# Shaping a minibinder against PyrR

The target is the bifunctional protein PyrR from a Deltaproteobacteria bacterium: MSDDGLLLDAVHMQRALERIAHEIIERHHEIAAVVLVGIRSRGVHLARRIASKVTELTSSELQVGSIDITAYRDDVEQPRERIEVTATEIPLPIDERVVVLVDDVISTGRTVRVALDVLGGLGRPRAVQVAALVDRGDREVPIKADFVGYNVARGEQRRVHVHVRELDGADEVRLQ

The starting design is a minibinder of 64 residues: SIEARTERPLNREEMHEFMREFTRRAREEFGPGFTLTIIIERDREPPDDDRRRYEVSLRAEPRQ

In silico complex, binder last:
Amino acid sequence: MSDDGLLLDAVHMQRALERIAHEIIERHHEIAAVVLVGIRSRGVHLARRIASKVTELTSSELQVGSIDITAYRDDVEQPRERIEVTATEIPLPIDERVVVLVDDVISTGRTVRVALDVLGGLGRPRAVQVAALVDRGDREVPIKADFVGYNVARGEQRRVHVHVRELDGADEVRLQ
Amino acid sequence: SIEARTERPLNREEMHEFMREFTRRAREEFGPGFTLTIIIERDREPPDDDRRRYEVSLRAEPRQ
Repeated sequence: MSDDGLLLDAVHMQRALERIAHEIIERHHEIAAVVLVGIRSRGVHLARRIASKVTELTSSELQVGSIDITAYRDDVEQPRERIEVTATEIPLPIDERVVVLVDDVISTGRTVRVALDVLGGLGRPRAVQVAALVDRGDREVPIKADFVGYNVARGEQRRVHVHVRELDGADEVRLQ
Repeated sequence: SIEARTERPLNREEMHEFMREFTRRAREEFGPGFTLTIIIERDREPPDDDRRRYEVSLRAEPRQ
């Protein structure tokens, strides 16, 4: 019987990332103003792949930075939360640049919201956009994903797992 | 490395200004190759997003 948890195999995952690259190019007249920032861990590898495709299509090399967010969300009994963020290799200044945040899965939008707060503290970009390989649509904050590889149907209870060759030895997206 | 810490709770815009000033200092001190560590303490459930209070600690280290 078929593997009913598989959402994207390696071929479809690559095609989704390539489509996102094409959409970014189409949306931005000056592609050289675009910077990608991946949310660790898997968003960084996805951002690098998207950047490589953009370079292939336009001959413009996009800079890729990373943000590592370690939230202490397990302490839900506390009225205040503590969030640690490490930002590495972000090409400063980002003033007047378009920053595209890249994540593997966007669900509630809370992680992206933290990333947006961090970016606003690094400079004054012209715009910040969001790219996600997978969008669950389970928003708890008003965050829009500007580029989406795969939309999960509403009501799906299983967790989405994104695997990337760089970390997991294989490319795939599956439920559970 | 250089560090800074807020001395009172800030709103989001004030937090951004605090961080931008620190980032400018870090860039002047270390050039483009630094790592920025940010510790944010904020209300988990504020009355609304505009009233969320932030306390921030920042550290910049040159890439070694």

Every structure here is a computed model of the two proteins together, and every binding outcome is a prediction rather than a measurement.

The site has two main parts. One is an exposed target strand running from Arg80 to Thr88, which pairs with the binder's second strand through backbone hydrogen bonds. It begins with a charged stretch: Arg80, Glu81 and Arg82. The other is a target helix carrying Arg113, Asp117, Val118, Gly120, Gly121 and Leu122, which leads into a loop at Gly123 and Arg124. The binder's first helix lies against it and also reaches the target's Leu92.

Each candidate is made from the working design, meaning the best one so far, and is compared with it. Replacements are always in the binder.

## The end of the target helix and the paired strands

Is a candidate with threonine in place of Arg20 and histidine in place of Arg42 an upgrade or a downgrade for binding? A predicted downgrade, so the starting design stays. The binder's Arg20 lies against the target's Gly121, Gly123 and Arg124 and hydrogen bonds to the backbone of Gly120, Gly121 and Gly123, while the shorter threonine bonds only to Gly121.

His42 keeps the backbone pairing with the target's Glu81, but loses arginine's salt bridges to Glu81 and Asp117 and its contact with Ile83. Lost reach and lost charge are both plausible causes, and this candidate cannot separate them.

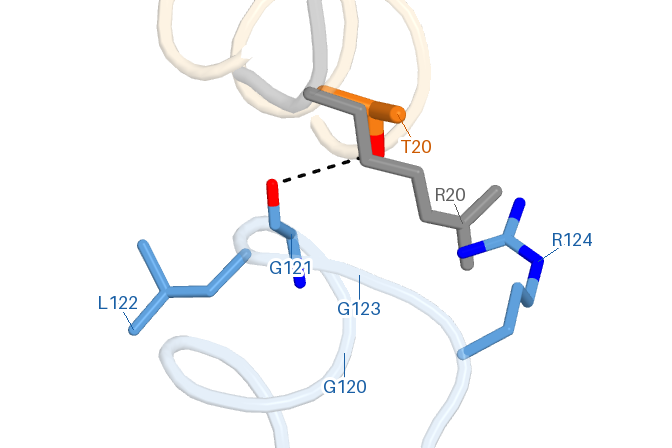
Threonine in place of Arg20 beside target residues Gly120 to Arg124, with the old side chain in gray, the new one in orange and the target's residues in blue. Here and below, any dashes link polar atoms that lie close in one sampled model; the text follows the consensus of the predictions, so the two can differ.

Does lysine in place of Arg20 improve, impair or maintain binding? It likely maintains it, and the working design keeps arginine. Lysine still rests against the target's Gly121 and Gly123 and preserves the backbone bond to Gly121. The hydrogen bonds to Gly120 and Gly123 disappear, as does a salt bridge from the binder's Asp49 to the target's Arg113, which suggests these are dispensable here.

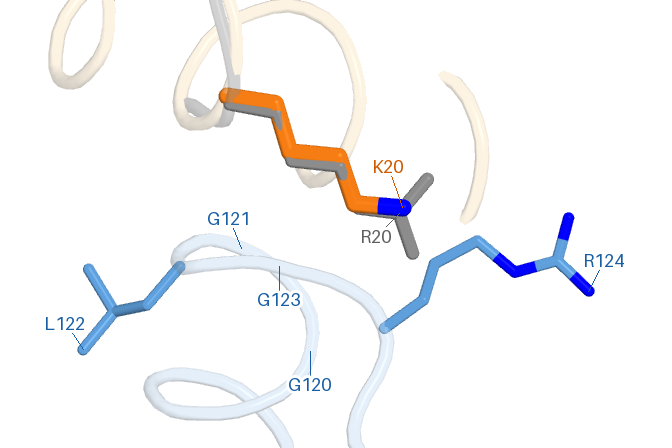
Lysine in place of Arg20, with target residues Gly120 to Arg124.

Does a candidate with methionine in place of Ile40 bind less well than the working design? No, it is predicted to bind just as well, though a tie is not carried forward. Either residue pairs with the backbone of the target's Ile83, and methionine adds side-chain packing there. Elsewhere, the binder's Arg27 and Phe34 lose touch with the target's Leu92, perhaps offsetting that addition.

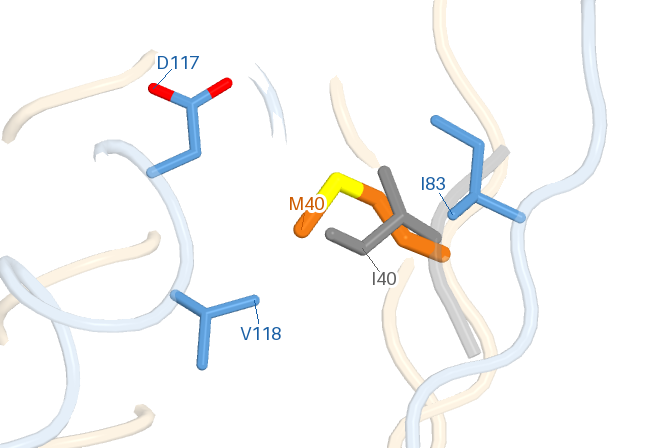
Methionine in place of Ile40, near the target's Ile83, Asp117 and Val118.

With isoleucine in place of Arg53, does the binder attach better than before? No, about as before, according to the model. Arg53, on the binder's third strand, puts a positive charge near the target's Arg80. Isoleucine removes that charge and only grazes Arg80, so any repulsion seems to cost little.

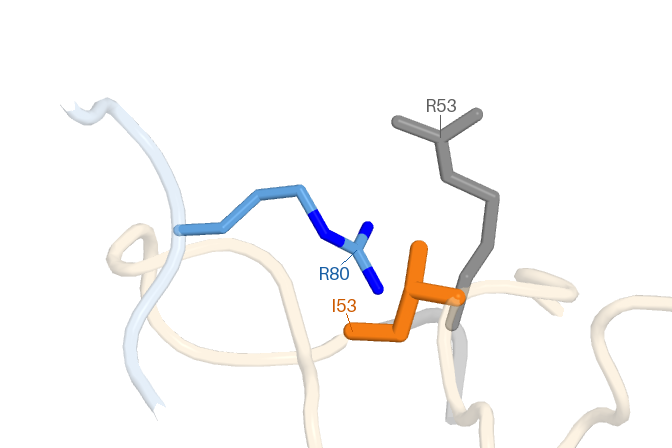
Isoleucine in place of Arg53, beside the target's Arg80.

Is alanine in place of Ile40, together with arginine in place of Glu55, a step up or down? Neither; the prediction is a sideways move. Ala40 retains the backbone bond to the target's Ile83, which needs no large side chain. Glu55 hardly reaches the target's Arg80, and Arg55 finds no lasting partner. The binder's Arg44 gains a bond to the backbone of the target's Val76, while its Glu41 slips off the target's Arg82.

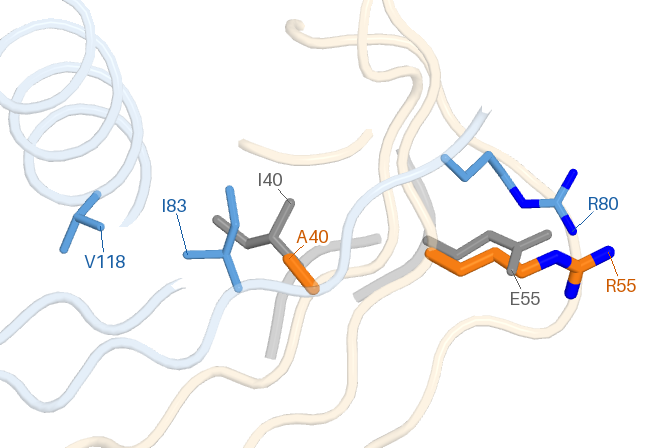
Alanine in place of Ile40 and arginine in place of Glu55, with the target's Arg80, Ile83 and Val118.

## The helix face and the ends of the strand

Will alanine in place of Met19 strengthen binding, weaken it or leave it alone? It likely leaves it alone. Even this small side chain touches the target's Gly121, as methionine does, probably because glycine lets the helices approach closely. The binder's Thr23 gains a hydrogen bond to that glycine's backbone, and its Ile38 loses contact with the target's Val85.

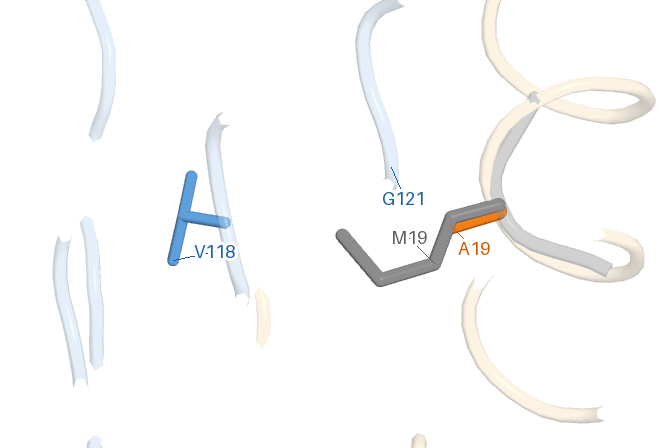
Alanine in place of Met19, facing the target's Val118 and Gly121.

Does tryptophan in place of Arg44 make for a weaker binder? No, its computed binding is about equal. From the loop after the binder's second strand, Arg44 bonds to the backbone of the target's Asp75 and Gln78 and forms a salt bridge with Glu81. Tryptophan instead lies against Arg73, Pro79 and Glu81, keeping the backbone bond to Pro79. Its broad ring may make up for the lost polar contacts.

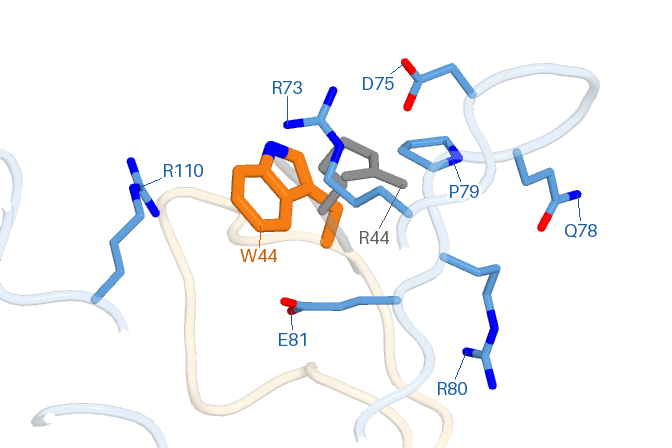
Tryptophan in place of Arg44, among target residues including Arg73, Asp75, Gln78, Pro79 and Glu81.

Does valine in place of Leu36 help the binder hold on? No, it is expected to hold about as before. At this other end of the binder's strand, both residues make the same backbone hydrogen bond with the target's Ala87. The binder's Ile38 again comes away from the target's Val85, without evident cost.

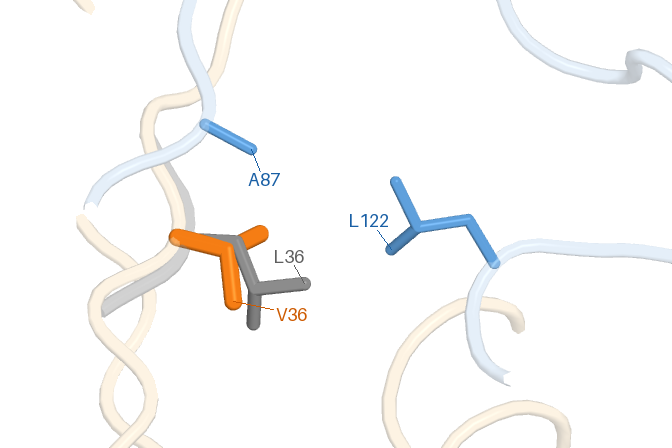
Valine in place of Leu36, near the target's Ala87 and Leu122.

Is methionine in place of Arg44 an upgrade or a downgrade? Neither, by prediction. Methionine gives up arginine's salt bridge and side-chain hydrogen bonds, and settles along the target's Pro79, Arg80 and Glu81. Arginine, tryptophan and methionine all share the backbone bond to Pro79, which may be why such different residues fare alike.

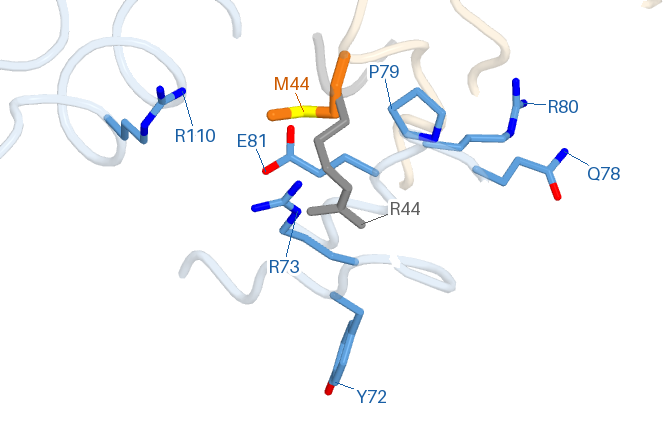
Methionine in place of Arg44, with target residues including Gln78, Pro79, Arg80 and Glu81.

Do asparagine in place of Arg20 and methionine in place of Leu36 improve, impair or maintain binding? They likely maintain it, so the starting design is still the working design. Asn20 loses arginine's packing but reproduces its hydrogen bonds to the target's Gly120, Gly121 and Gly123. Met36 stays paired with the target's Ala87 and also reaches Leu122, and the binder's Arg44 picks up a salt bridge to the target's Asp74. These changes could be individually minor or could cancel.

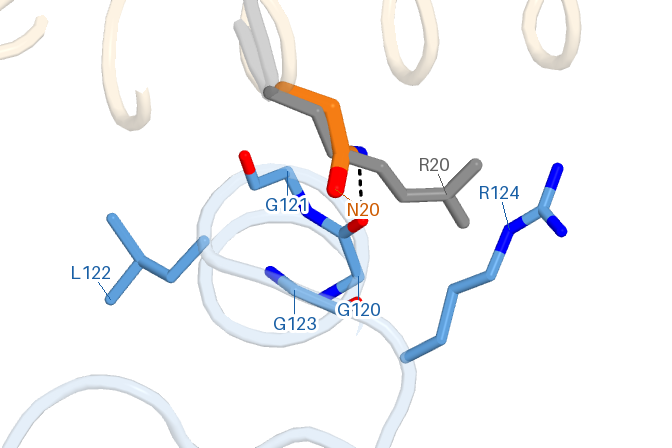
Asparagine in place of Arg20, beside target residues Gly120 to Arg124.

## The target's arginines and Leu92

Does a candidate with aspartate in place of Glu41 bind less well than the working design? No, it is predicted to bind better, and it becomes the new working design. Glu41 rests against the target's Arg82 and hydrogen bonds through its own backbone to Arg80. Aspartate keeps that bond and forms salt bridges with Arg80 and Arg82. The charge is unchanged, so the likely explanation is geometry: a side chain one carbon shorter appears to position its carboxylate better for these arginines.

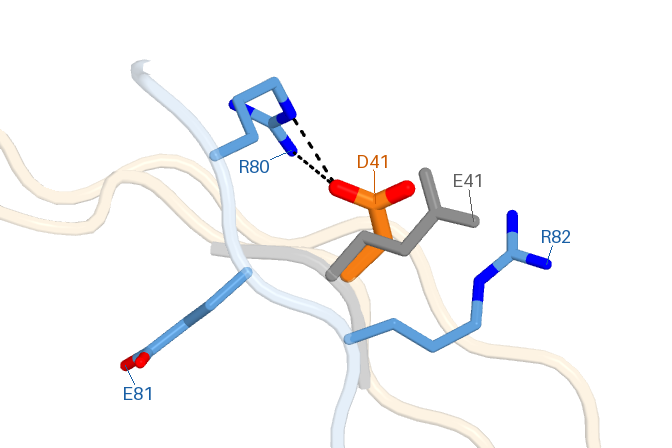
Aspartate in place of Glu41, with the target's Arg80, Glu81 and Arg82.

With isoleucine in place of Phe34, does the binder attach more firmly? No, the modeled attachment is much the same, and Phe34 stays. Either hydrophobic side chain meets the target's Leu92 from this binder loop, so an aromatic ring seems unnecessary. The binder's Ile38 loses its contact with the target's Val118.

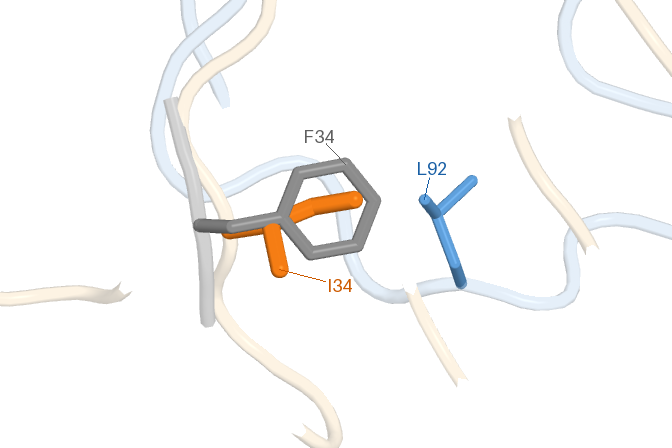
Isoleucine in place of Phe34, next to the target's Leu92.

Is lysine in place of Asp43 a gain or a loss for binding? A predicted loss, and it is set aside. Asp43, at the end of the binder's second strand, forms a salt bridge with the target's Arg80, whereas lysine only brushes Pro79 and Arg80. Its neighbors change too: Arg42 loses its salt bridge to the target's Asp117, and Arg44 loses its bonds to the target's Gln78 and Glu81 while coming to rest on Pro79. Reversing the charge beside Arg80 seems to unsettle this whole stretch.

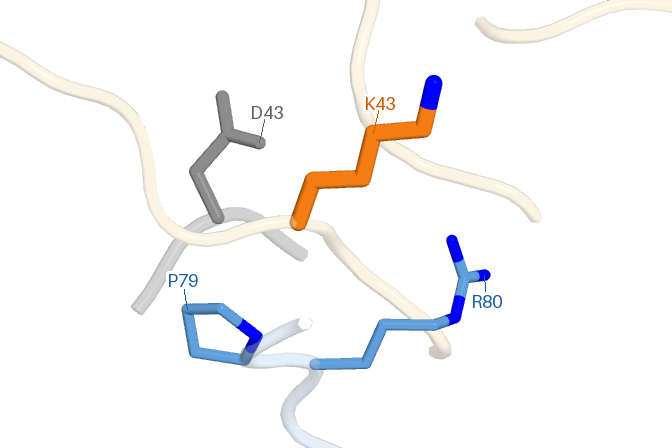
Lysine in place of Asp43, near the target's Pro79 and Arg80.

What do asparagine in place of Arg12 and valine in place of Asp43 do to binding? They likely impair it severely, and neither is kept. Asn12 removes a positive charge near the target's Arg113 but scarcely reaches Asp117, and the binder's Arg52 now sits near Arg113 instead. Val43 loses the salt bridge to the target's Arg80 and makes no stable contact.

The binder's Ile38, Asp41 and Arg42 also lose contacts with the target's Val118, Arg80 and Ile83, respectively. Given the lysine result, losing Asp43 probably contributes, although the share due to Asn12 is unknown.

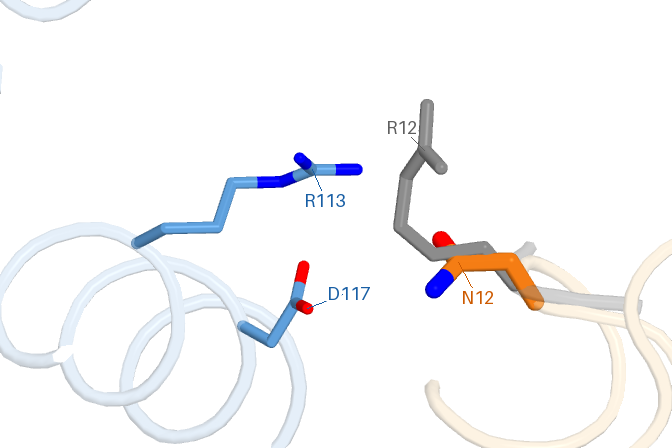
Asparagine in place of Arg12, with the target's Arg113 and Asp117.

## The binder's first helix and an outlying loop

Do glutamine in place of His16 and tyrosine in place of Arg27 weaken binding? No, the computed binding is better, and both join Asp41 in the working design. Like histidine, Gln16 bonds to the backbone of the target's Asp117 and sits against Gly120 and Gly121. Like arginine, Tyr27 touches the target's Leu92.

The new contacts arise elsewhere along the helix, where the binder's Arg12, Met19 and Thr23 now meet the target's Asp117, Val118 and Leu122, respectively. The helix may be seated more snugly, but neither replacement can be credited alone.

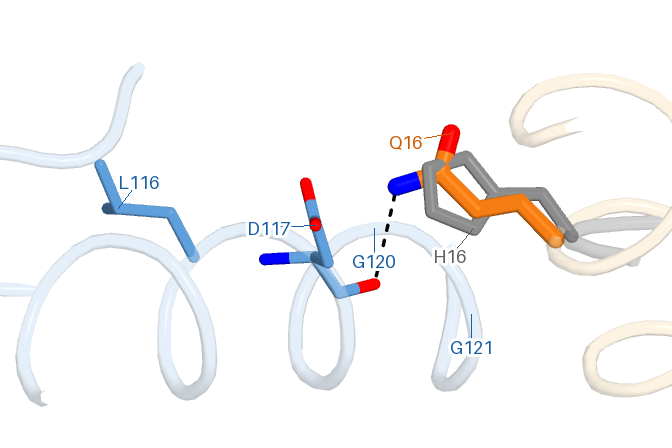
Glutamine in place of His16, beside the target's Leu116, Asp117, Gly120 and Gly121.

Does the binder attach better with valine in place of Pro47? No, it is expected to attach about as before, so proline remains. Neither residue makes a persistent contact with the target from this loop, which fits the lack of an effect.

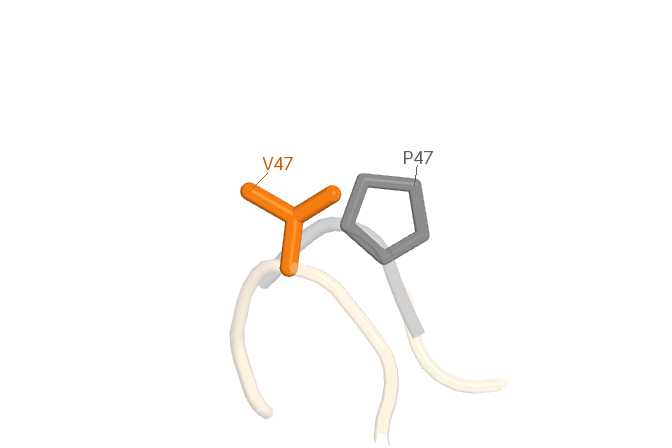
Valine in place of Pro47, with no target residue close enough to be drawn.

Is valine in place of Thr23 an upgrade or a downgrade? Neither; it is a predicted sideways move, and threonine stays. Thr23 touches the target's Leu92 and Leu122, while the similarly sized valine touches only Leu122. Threonine's hydroxyl appears to matter little here.

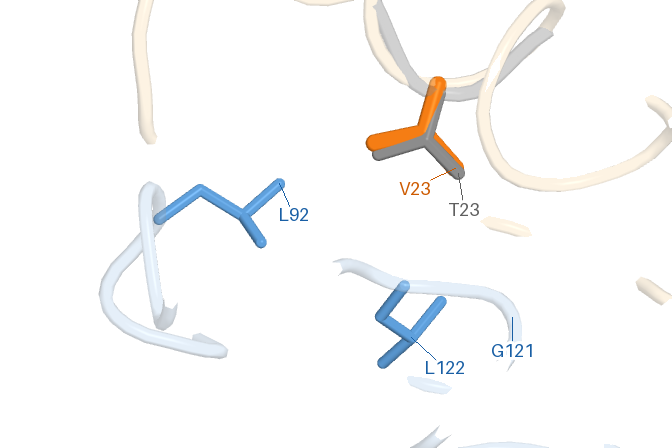
Valine in place of Thr23, with the target's Leu92, Gly121 and Leu122.

## The whole interface

The best design overall carries glutamine in place of His16, tyrosine in place of Arg27 and aspartate in place of Glu41. It is predicted to bind far better than the starting design, and its interface is modeled with confidence.

Its sequence is: SIEARTERPLNREEMQEFMREFTRRAYEEFGPGFTLTIIIDRDREPPDDDRRRYEVSLRAEPRQ

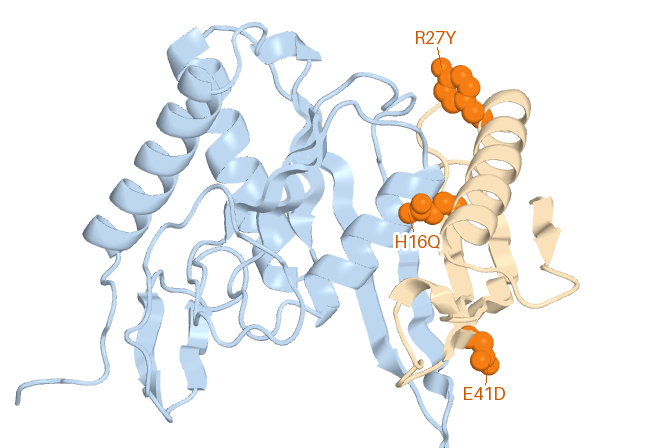
The whole final complex, with the target in pale blue, the binder in pale orange and the side chains that differ from the start as orange spheres.

Against this target, the predictions favor a binder strand that pairs through the backbone at positions 36, 38, 40 and 42 and offers short acidic side chains to the target's Arg80 and Arg82. Asp43 holds its salt bridge to Arg80 in the final model. Aspartate is preferred to glutamate at binder position 41, although its salt bridges do not reappear in that model, so the reason remains tentative.

On the binder's helix, the predictions favor Gln16 and Tyr27 together, with a polar side chain against the backbone of the target's Asp117 and an aromatic one against Leu92. Binder position 20 accepts arginine, lysine or, alongside Met36, asparagine, all of which reach the target's Gly123. Arginine at binder position 42 complements the target's Glu81 and is worth retaining.

Binder positions 19, 23, 34, 36, 40, 44, 47, 53 and 55 tolerate the replacements tried, with no predicted gain. What the predictions advise against is combining Thr20 with His42, and giving up the negative charge at position 43, whether for lysine alone or for valine together with Asn12.